# Minibinder edits against an Activator of Hsp90 ATPase homologue 1/2-like protein

The target was an Activator of Hsp90 ATPase homologue 1/2-like C-terminal domain-containing protein.

Target sequence: MENTQNPPAEIDTDAFVVRRTIRIAAPREKVWRTVTEPELVSQWFGRITLEGTGAGAVGTIGWPGERRVPIRVETFVPTTEVSYRWCNEEGPLSETVDDERATVFTFTLEDAPGGTQLTVVETGFGGTSDPQQMMADHRGGWDAELDKLVALLERGA

Starting binder sequence: MKIISDEVLEELLENIYKGGLSDEYKEKIEEILKENGLDNLSVEEILDVFYYSEVDEIVEFFKDHGIIVNKEIMKEFFKRRYFRRR

In silico complex, binder last:
């Protein structure tokens, strides 16, 4: 049986975008919950806490040993698309998302043979203090974190 | 004061990083604590301090429980693994 690995994230330097498309051997509704419900997101991504549900929910997210950053749900189209706005600037952060320095990442889900296709697109790096460095960092982040998502969902299948 | 070895600290850090808040990795963390005489620490407290604090605060958490950890190993471990600059 052919062993298919997901491709790495890519940077579009001219558009200031980081993008990755992956396949997950799990039903779309299960993938949806795992990228939207705070308790499930926290099992593969940063530990996220949110007040509210759907578009406009606000809170914080963080990884072990790092300060927490503000995050907000921007779009929320059940089973299809969710986006989050967050700030990852060095130095002091406001308690809520600063829209001028934030980036937005969007998960889009489609049915695919044997499971689900998930695409992440992160935009807005051009407004950040060091766009090239942040895109490089987030490319590595989407590689590492989405591989954990695949492992979590395929382990549970 | 107890000094935990660099090897034990690295093993603990790897399991925290890989598992997030999954039950599988919580059990692995608990085993590491018991095997190394650190079972006065709760897995939930460790996960909370790691996810809500920076390295200096984590070092202080361990110190408050009578444990000395290698701060430089933690700084290097976390610098390379997340959505942050190297």
């Amino acid at each position: 049986m052919e062993n298919t690995q997901n491709p790495p994230a890519e940077i579009d330097t001219d558009a200031f975008v980081v993008r990755r498309t992956i396949r997950i051997a799990a039903p779309r509704e299960k993938v949806w919950r795992t990228v939207t419900e705070p308790e499930l997101v926290s099992q593969w991504f940063g530990r996220i806490t949110l007040e509210g549900t759907g578009a406009g929910a606000v809170g914080t997210i963080g990884w072990p040993g790092e300060r927490r950053v503000p995050i907000r749900v921007e779009t929320f189209v059940p089973t299809t698309e969710v986006s989050y706005r967050w700030c990852n600037e060095e130095g002091p952060l406001s308690e809520t998302v600063d829209d001028e320095r934030a980036t937005v990442f969007t998960f889009t889900l489609e049915d695919a043979p044997g499971g689900t296709q998930l695409t992440v697109v992160e935009t807005g790096f051009g407004g950040t203090s060091d766009p090239q460095q942040m895109m490089a960092d987030h490319r590595g982040g989407w590689d590492a974190e989405l591989d954990k998502l695949v492992a979590l969902l395929e382990r549970g299948a | 004061m107890k000094i935990i070895s660099d090897e034990v600290l690295e093993e603990l850090l790897e399991n925290i990083y890989k598992g997030g808040l999954s039950d599988e990795y919580k059990e692995k963390i608990e085993e590491i604590l018991k095997e190394n005489g650190l079972d006065n620490l709760s897995v939930e407290e460790i996960l909370d301090v790691f996810y809500y604090s920076e390295v200096d605060e984590i070092v202080e958490f361990f110190k408050d429980h009578g444990i000395i950890v290698n701060k430089e190993i933690m700084k290097e471990f976390f610098k390379r693994r997340y959505f942050r600059r190297r």

All structures and binding effects described here were computed, not measured.

## Design 1: Y82F

Bottom line on Y82F: predicted binding was essentially unaffected. Tyr82, in the binder's C-terminal loop, had only grazed target Glu66. Without the hydroxyl, the ring lay against Asp137, Gly140, Gly141 and Ala144 on a target helix. Such small residues leave room for a flat ring, but the new packing brought no clear benefit, and the edit was not kept.

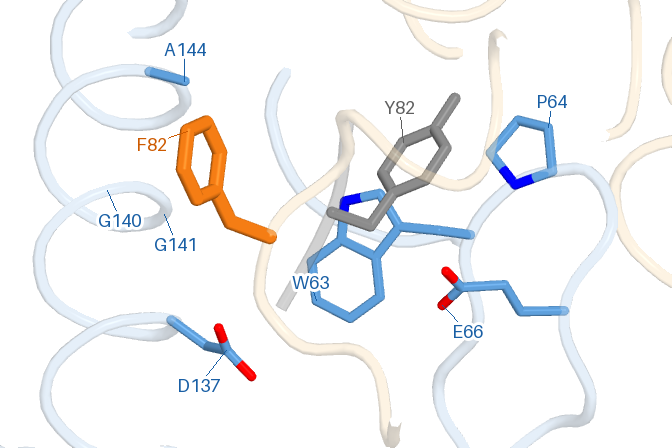
Y82F near target Glu66, Asp137, Gly140, Gly141 and Ala144, with the old side chain gray, the new one orange and target residues blue. In every panel, a dashed line is a polar contact in that particular model; the text counts only contacts that most of the models share.

## Design 2: F78V

With F78V, the binder was predicted to bind the target more tightly. Phe78, in the binder's fifth helix, had rested on target loop residues Pro64 and Gly65, whereas valine met Gly65 and Glu66. Binder Arg81 also gained contact with target Glu66, and binder Arg85 with target Glu89. The benefit may have come from this resettling of the tail more than from valine itself. This design became the parent sequence.

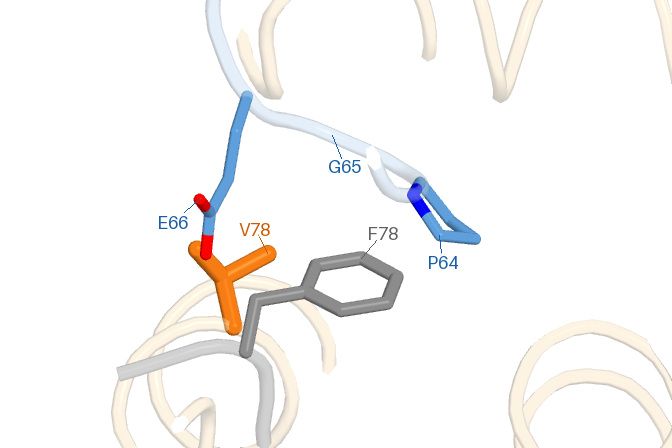
F78V beside target Pro64, Gly65 and Glu66.

## Design 3: D48G, Y52F and R86N

With D48G, Y52F and R86N introduced, predicted affinity fell sharply. In the binder's third helix, Asp48 had formed a salt bridge with target Arg47, and Tyr52 had lain against target Arg47 and Arg68. The binder's terminal Arg86 had touched target Gln133 and paired with Asp137. The edits removed the charges behind both salt bridges and put flexible glycine in a helix. No reliable complex emerged, no single edit could be blamed, and all were dropped.

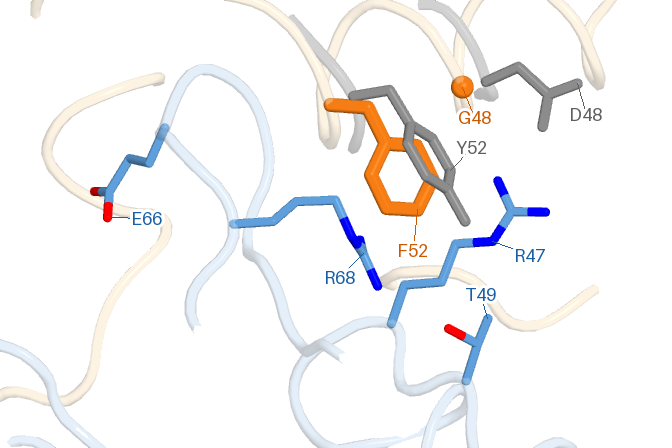
Y52F and D48G, overlaid on the parent's pose, near target Arg47, Thr49, Glu66 and Arg68.

## Design 4: S22N, D48Q and R85Y

Bottom line on S22N, D48Q and R85Y: far poorer predicted binding. Binder loop residue Ser22 had brushed target Gln43, Asp48 had paired with target Arg47, and Arg85 had lain along target Glu89 and Glu90. Neutral replacements at 48 and 85 plausibly weakened the charge match, though the edits were not separated. The binder's placement became uncertain, and the parent sequence stood.

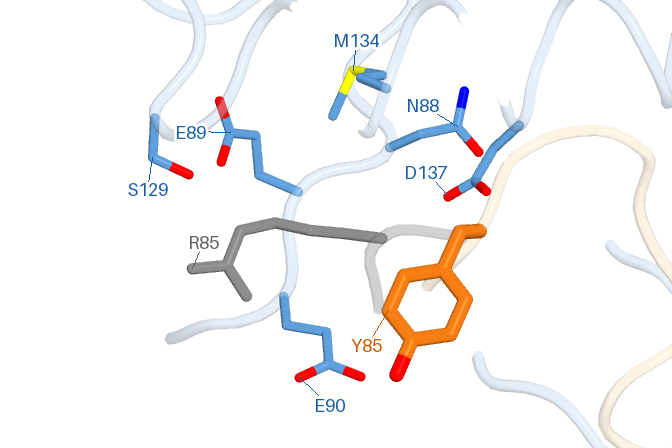
R85Y, overlaid on the parent's pose, near target Asn88, Glu89 and Glu90.

## Design 5: Y51L, F83T and R86N

With Y51L, F83T and R86N, the binder was predicted to bind much less tightly. Tyr51, in the third helix, had contacted target Arg47, Trp63 and Pro64, with its backbone hydrogen-bonded to Arg68. Binder Phe83 had occupied a largely aromatic target pocket formed by Phe45, Trp63, Trp86, His138, Gly141, Trp142 and Glu145. Small, polar threonine would fill it poorly, but the Tyr51 ring and the Arg86 charge went too, so the cause remained open. The design could not be placed reliably and was discarded.

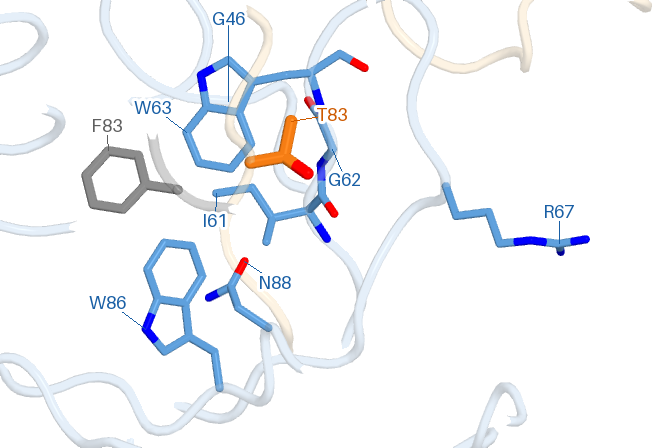
F83T, overlaid on the parent's pose, near target Trp63, Arg67, Trp86 and Asn88.

## Design 6: S22A

With S22A introduced, computed affinity dropped steeply. Binder Ser22 had made only glancing contact with target Gln43, yet the alanine design had no dependable bound position. The contacts did not explain this, although serine may have helped shape its own loop. Ser22 stayed.

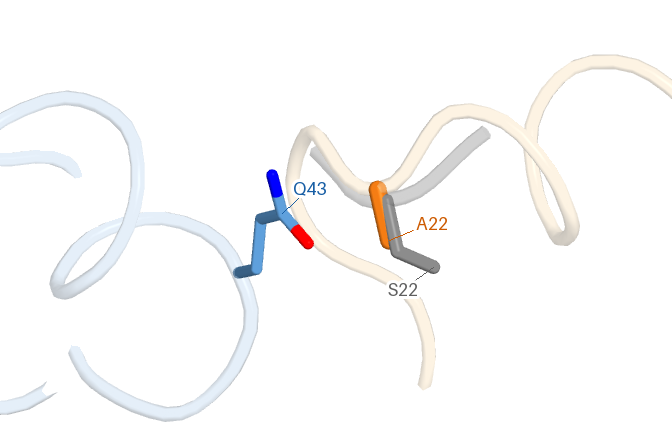
S22A, overlaid on the parent's pose, beside target Gln43.

## Design 7: F50I

Bottom line on F50I: poorer predicted binding. Like Phe50 in the binder's third helix, isoleucine sat on target Pro64 and kept a backbone hydrogen bond with Gly65. However, binder Ile16 lost touch with target Pro64, and binder Arg85 with target Glu89. Aromatic rings stack well on proline, and a branched side chain probably supported the surrounding fit less well. Phe50 was retained.

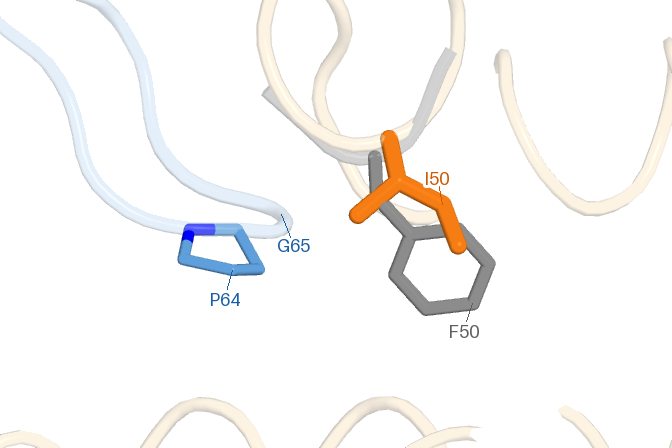
F50I beside target Pro64 and Gly65.

## Design 8: Y52F and Y82P

With Y52F and Y82P, the binder appeared in the prediction to bind more tightly. Phe52 kept the tyrosine's contacts with target Arg47 and Arg68, suggesting that the ring sufficed. Tyr82, which in this parent lay on target Gly140, Gly141 and Ala144, gave way to a proline against Trp63 and Glu145. Binder Glu24 lost its packing with target Arg155. Proline may have stiffened the loop next to Phe83, but neither edit was tested alone. Both entered the parent sequence.

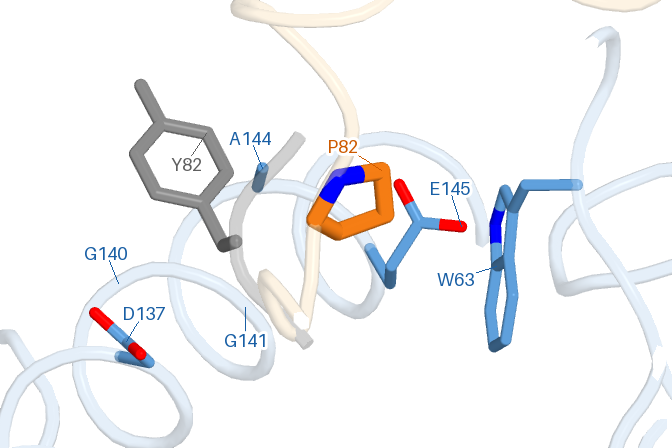
Y82P near target Trp63, Gly140, Gly141, Ala144 and Glu145.

## Design 9: P82H

With P82H introduced, predicted affinity fell sharply. Binder Pro82 had nestled against target Trp63 and Glu145, and with histidine no credible complex formed. Bulk alone was an unlikely cause, since tyrosine and phenylalanine had fitted here earlier. Losing proline's rigidity while adding a more polar ring may have mattered. Pro82 stayed.

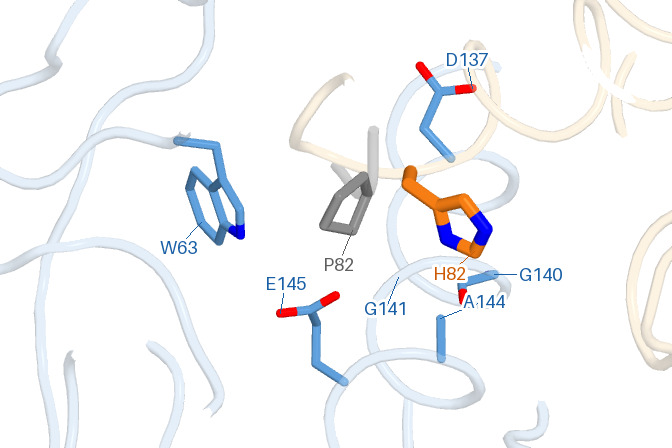
P82H near target Trp63, Asp137, Ala144 and Glu145.

## Design 10: F52R and R85Y

Bottom line on F52R and R85Y: predicted binding was much poorer. Binder Phe52 had lain against target Arg47 and Arg68, where another arginine would likely be repelled. Binder Arg85 had hydrogen-bonded to the backbone of target Arg67, despite their like charges, and touched Val69, Asn88 and Glu89. Either edit could have caused the loss of a well-defined pose, and neither was kept.

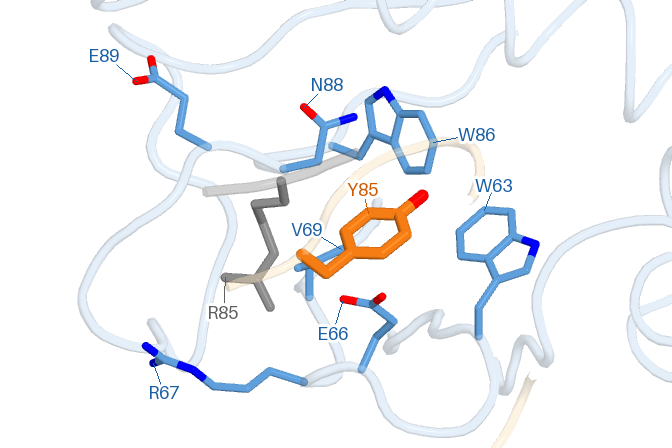
R85Y near target Arg67, Val69, Asn88 and Glu89.

## Design 11: D48Q

With D48Q, the binder was expected to bind far less tightly. Binder Asp48 had formed a salt bridge with target Arg47, which neutral glutamine could not reproduce, and the docking became unreliable. This lone edit suggested that negative charge was useful facing the basic patch, and could have accounted for Design 4. Asp48 was retained.

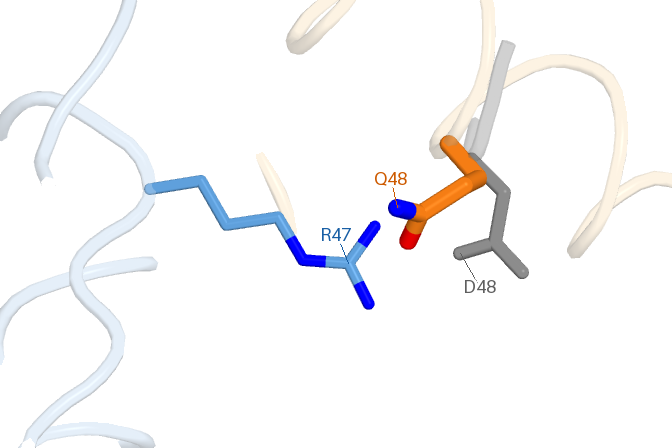
D48Q, overlaid on the parent's pose, beside target Arg47.

## Design 12: I3V, L21Y and V78F

With I3V, L21Y and V78F introduced, predicted affinity rose. Binder position 3 made no consistent target contact before or after. Loop residue Tyr21 kept leucine's contacts with target Ser42 and Arg47 and added a backbone hydrogen bond with Ser42. Restored Phe78 covered target Pro64 and Gly65 in place of valine's Gly65 and Glu66, so valine was evidently not essential.

Elsewhere, binder Tyr17 lost a hydrogen bond to the backbone of target Pro64, while its own backbone gained one to Lys148. Binder Arg86 regained target Gln133 and the Asp137 salt bridge. Binder Ile16 left target Pro64, and Asp48 lost its bridge to target Arg47, suggesting that Asp48's value went beyond that one pairing. No edit could be credited individually, and all three joined the parent sequence.

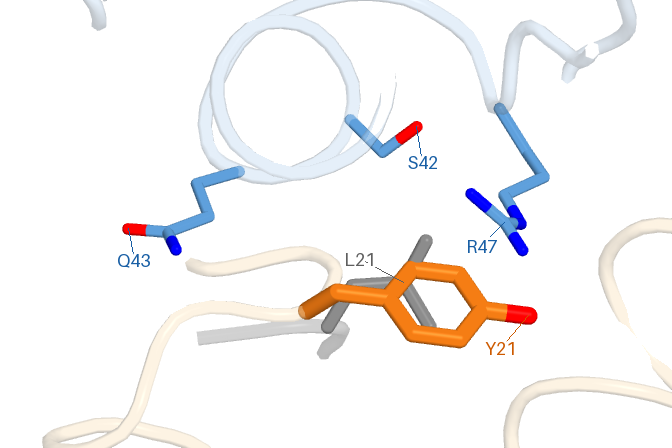
L21Y beside target Ser42, Gln43 and Arg47.

## Design 13: F83Y

Bottom line on F83Y: far poorer predicted binding. Binder Phe83 had filled the target's aromatic pocket, whereas tyrosine lay outside it, skimming Glu66 and Asp137. Binder Arg81 lost its packing on target Glu66, and Pro82 left target Trp63 and Glu145, although binder Ile16 returned to target Pro64. The pocket probably lacked room or a bonding partner for the added hydroxyl. Phe83 stayed.

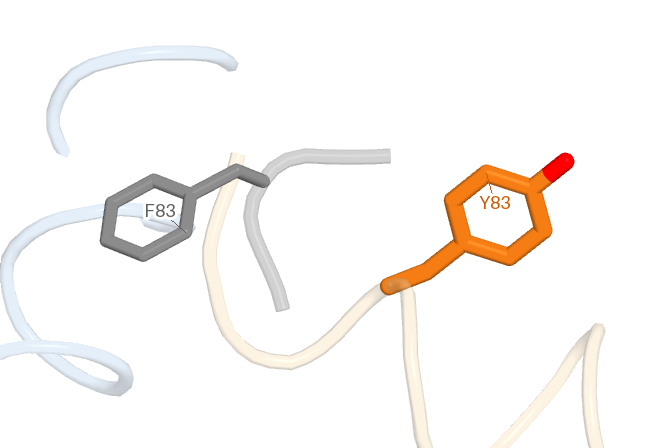
F83Y, with the old binder overlaid on the new pose and no target residue close enough to be drawn.

## Design 14: G19N, R81L and F83N

With G19N, R81L and F83N, the binder was predicted to bind much less tightly. Gly19, in the binder's first helix, had just reached target Gln43. Binder Arg81 had leaned on target Trp63 and formed a salt bridge with Glu66, which leucine cannot make. Polar asparagine in place of the pocket-filling Phe83 was a likely culprit, though it was not isolated. No trustworthy complex resulted, and the edits were dropped.

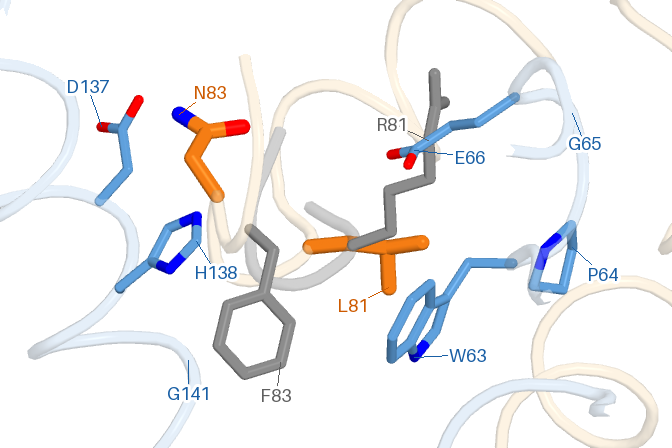
F83N and R81L near target Trp63, Glu66, His138 and Gly141.

## Design 15: E24S, F50V and R81E

With E24S, F50V and R81E introduced, computed affinity fell steeply. Glu24, in the binder's second helix, had paired with target Arg155, while serine made no lasting contact. Val50 kept the contacts with target Pro64 and Gly65 but lacked the ring. Glu81 still touched target Trp63 and Glu66, but a salt bridge had become a meeting of like charges. Binder Glu54, Arg85 and Arg86 also lost their packing on target Arg67, Asn88 and Gln133, respectively. Each edit may have contributed, and none was kept.

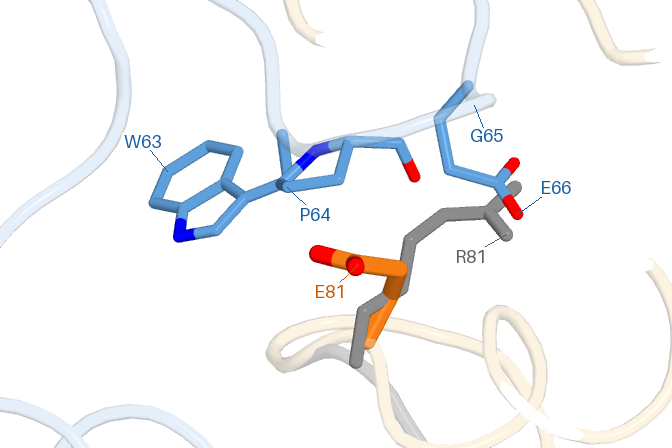
R81E near target Trp63, Pro64, Gly65 and Glu66.

## Design 16: E54M, I58K and R86Y

Bottom line on E54M, I58K and R86Y: much poorer predicted binding. Binder loop residue Glu54 had rested on target Arg67, Ile58 in the fourth helix had grazed target Gly65, and Arg86 had contacted target Gln133 and paired with Asp137. The edits removed two complementary charges and put lysine at a hydrophobic position, with individual effects unresolved. The binder found no convincing placement, and the parent sequence stood.

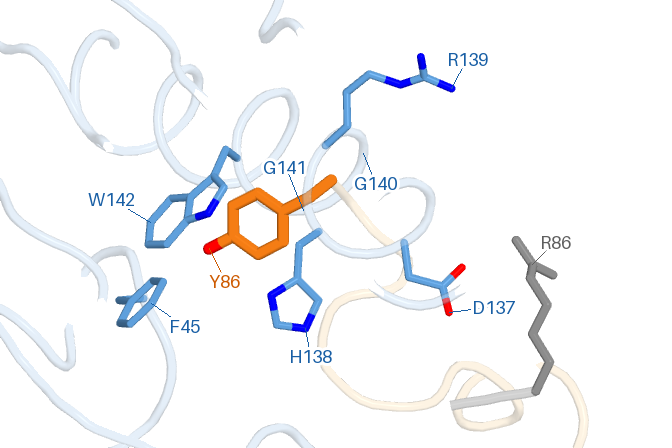
R86Y, overlaid on the parent's pose, near target Asp137, His138 and Arg139.

## The resulting design and the target's preferences

Design 12 was the best overall, with a confidently modelled interface and far better predicted binding than the start. It carried I3V, L21Y, Y52F and Y82P, with position 78 back to phenylalanine.

Final binder sequence: MKVISDEVLEELLENIYKGGYSDEYKEKIEEILKENGLDNLSVEEILDVFYFSEVDEIVEFFKDHGIIVNKEIMKEFFKRRPFRRR

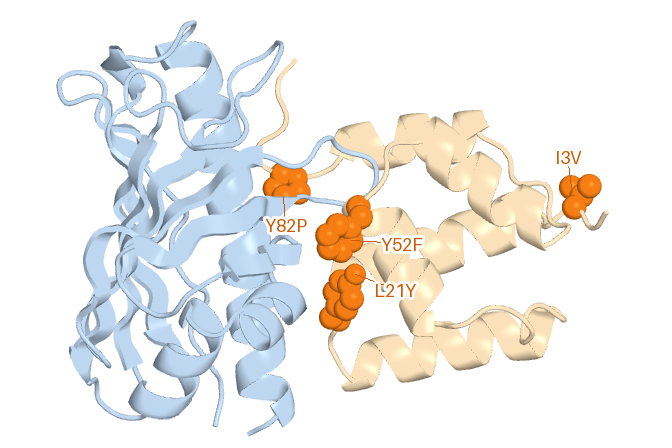
The final complex, with the target pale blue, the binder pale orange and side chains that differ from the start as orange spheres.

The predictions favored phenylalanine at binder position 83, in the target pocket lined by Phe45, Trp63, Trp86 and Trp142, where even an added hydroxyl was very costly. They also favored Phe50 over branched side chains on target Pro64. The best design placed further rings, Tyr21, Tyr51 and Phe52, around target Arg47 and set Pro82 against target Trp63, though their separate contributions were not established. Position 78 accepted valine or phenylalanine, depending on its context.

Around this core, the predictions favored keeping Asp48 near the target's basic patch and Ser22 in its loop. Evidence from combined edits, and therefore weaker, supported binder Glu24 and Glu54 opposite target Arg155 and Arg67, binder Arg81 and Arg86 opposite target Glu66 and Asp137, and arginine at 85. The edits to avoid were polar groups at 83, histidine at 82, alanine at 22, loss of the ring at 50 and, most likely, removal or reversal of these complementary charges.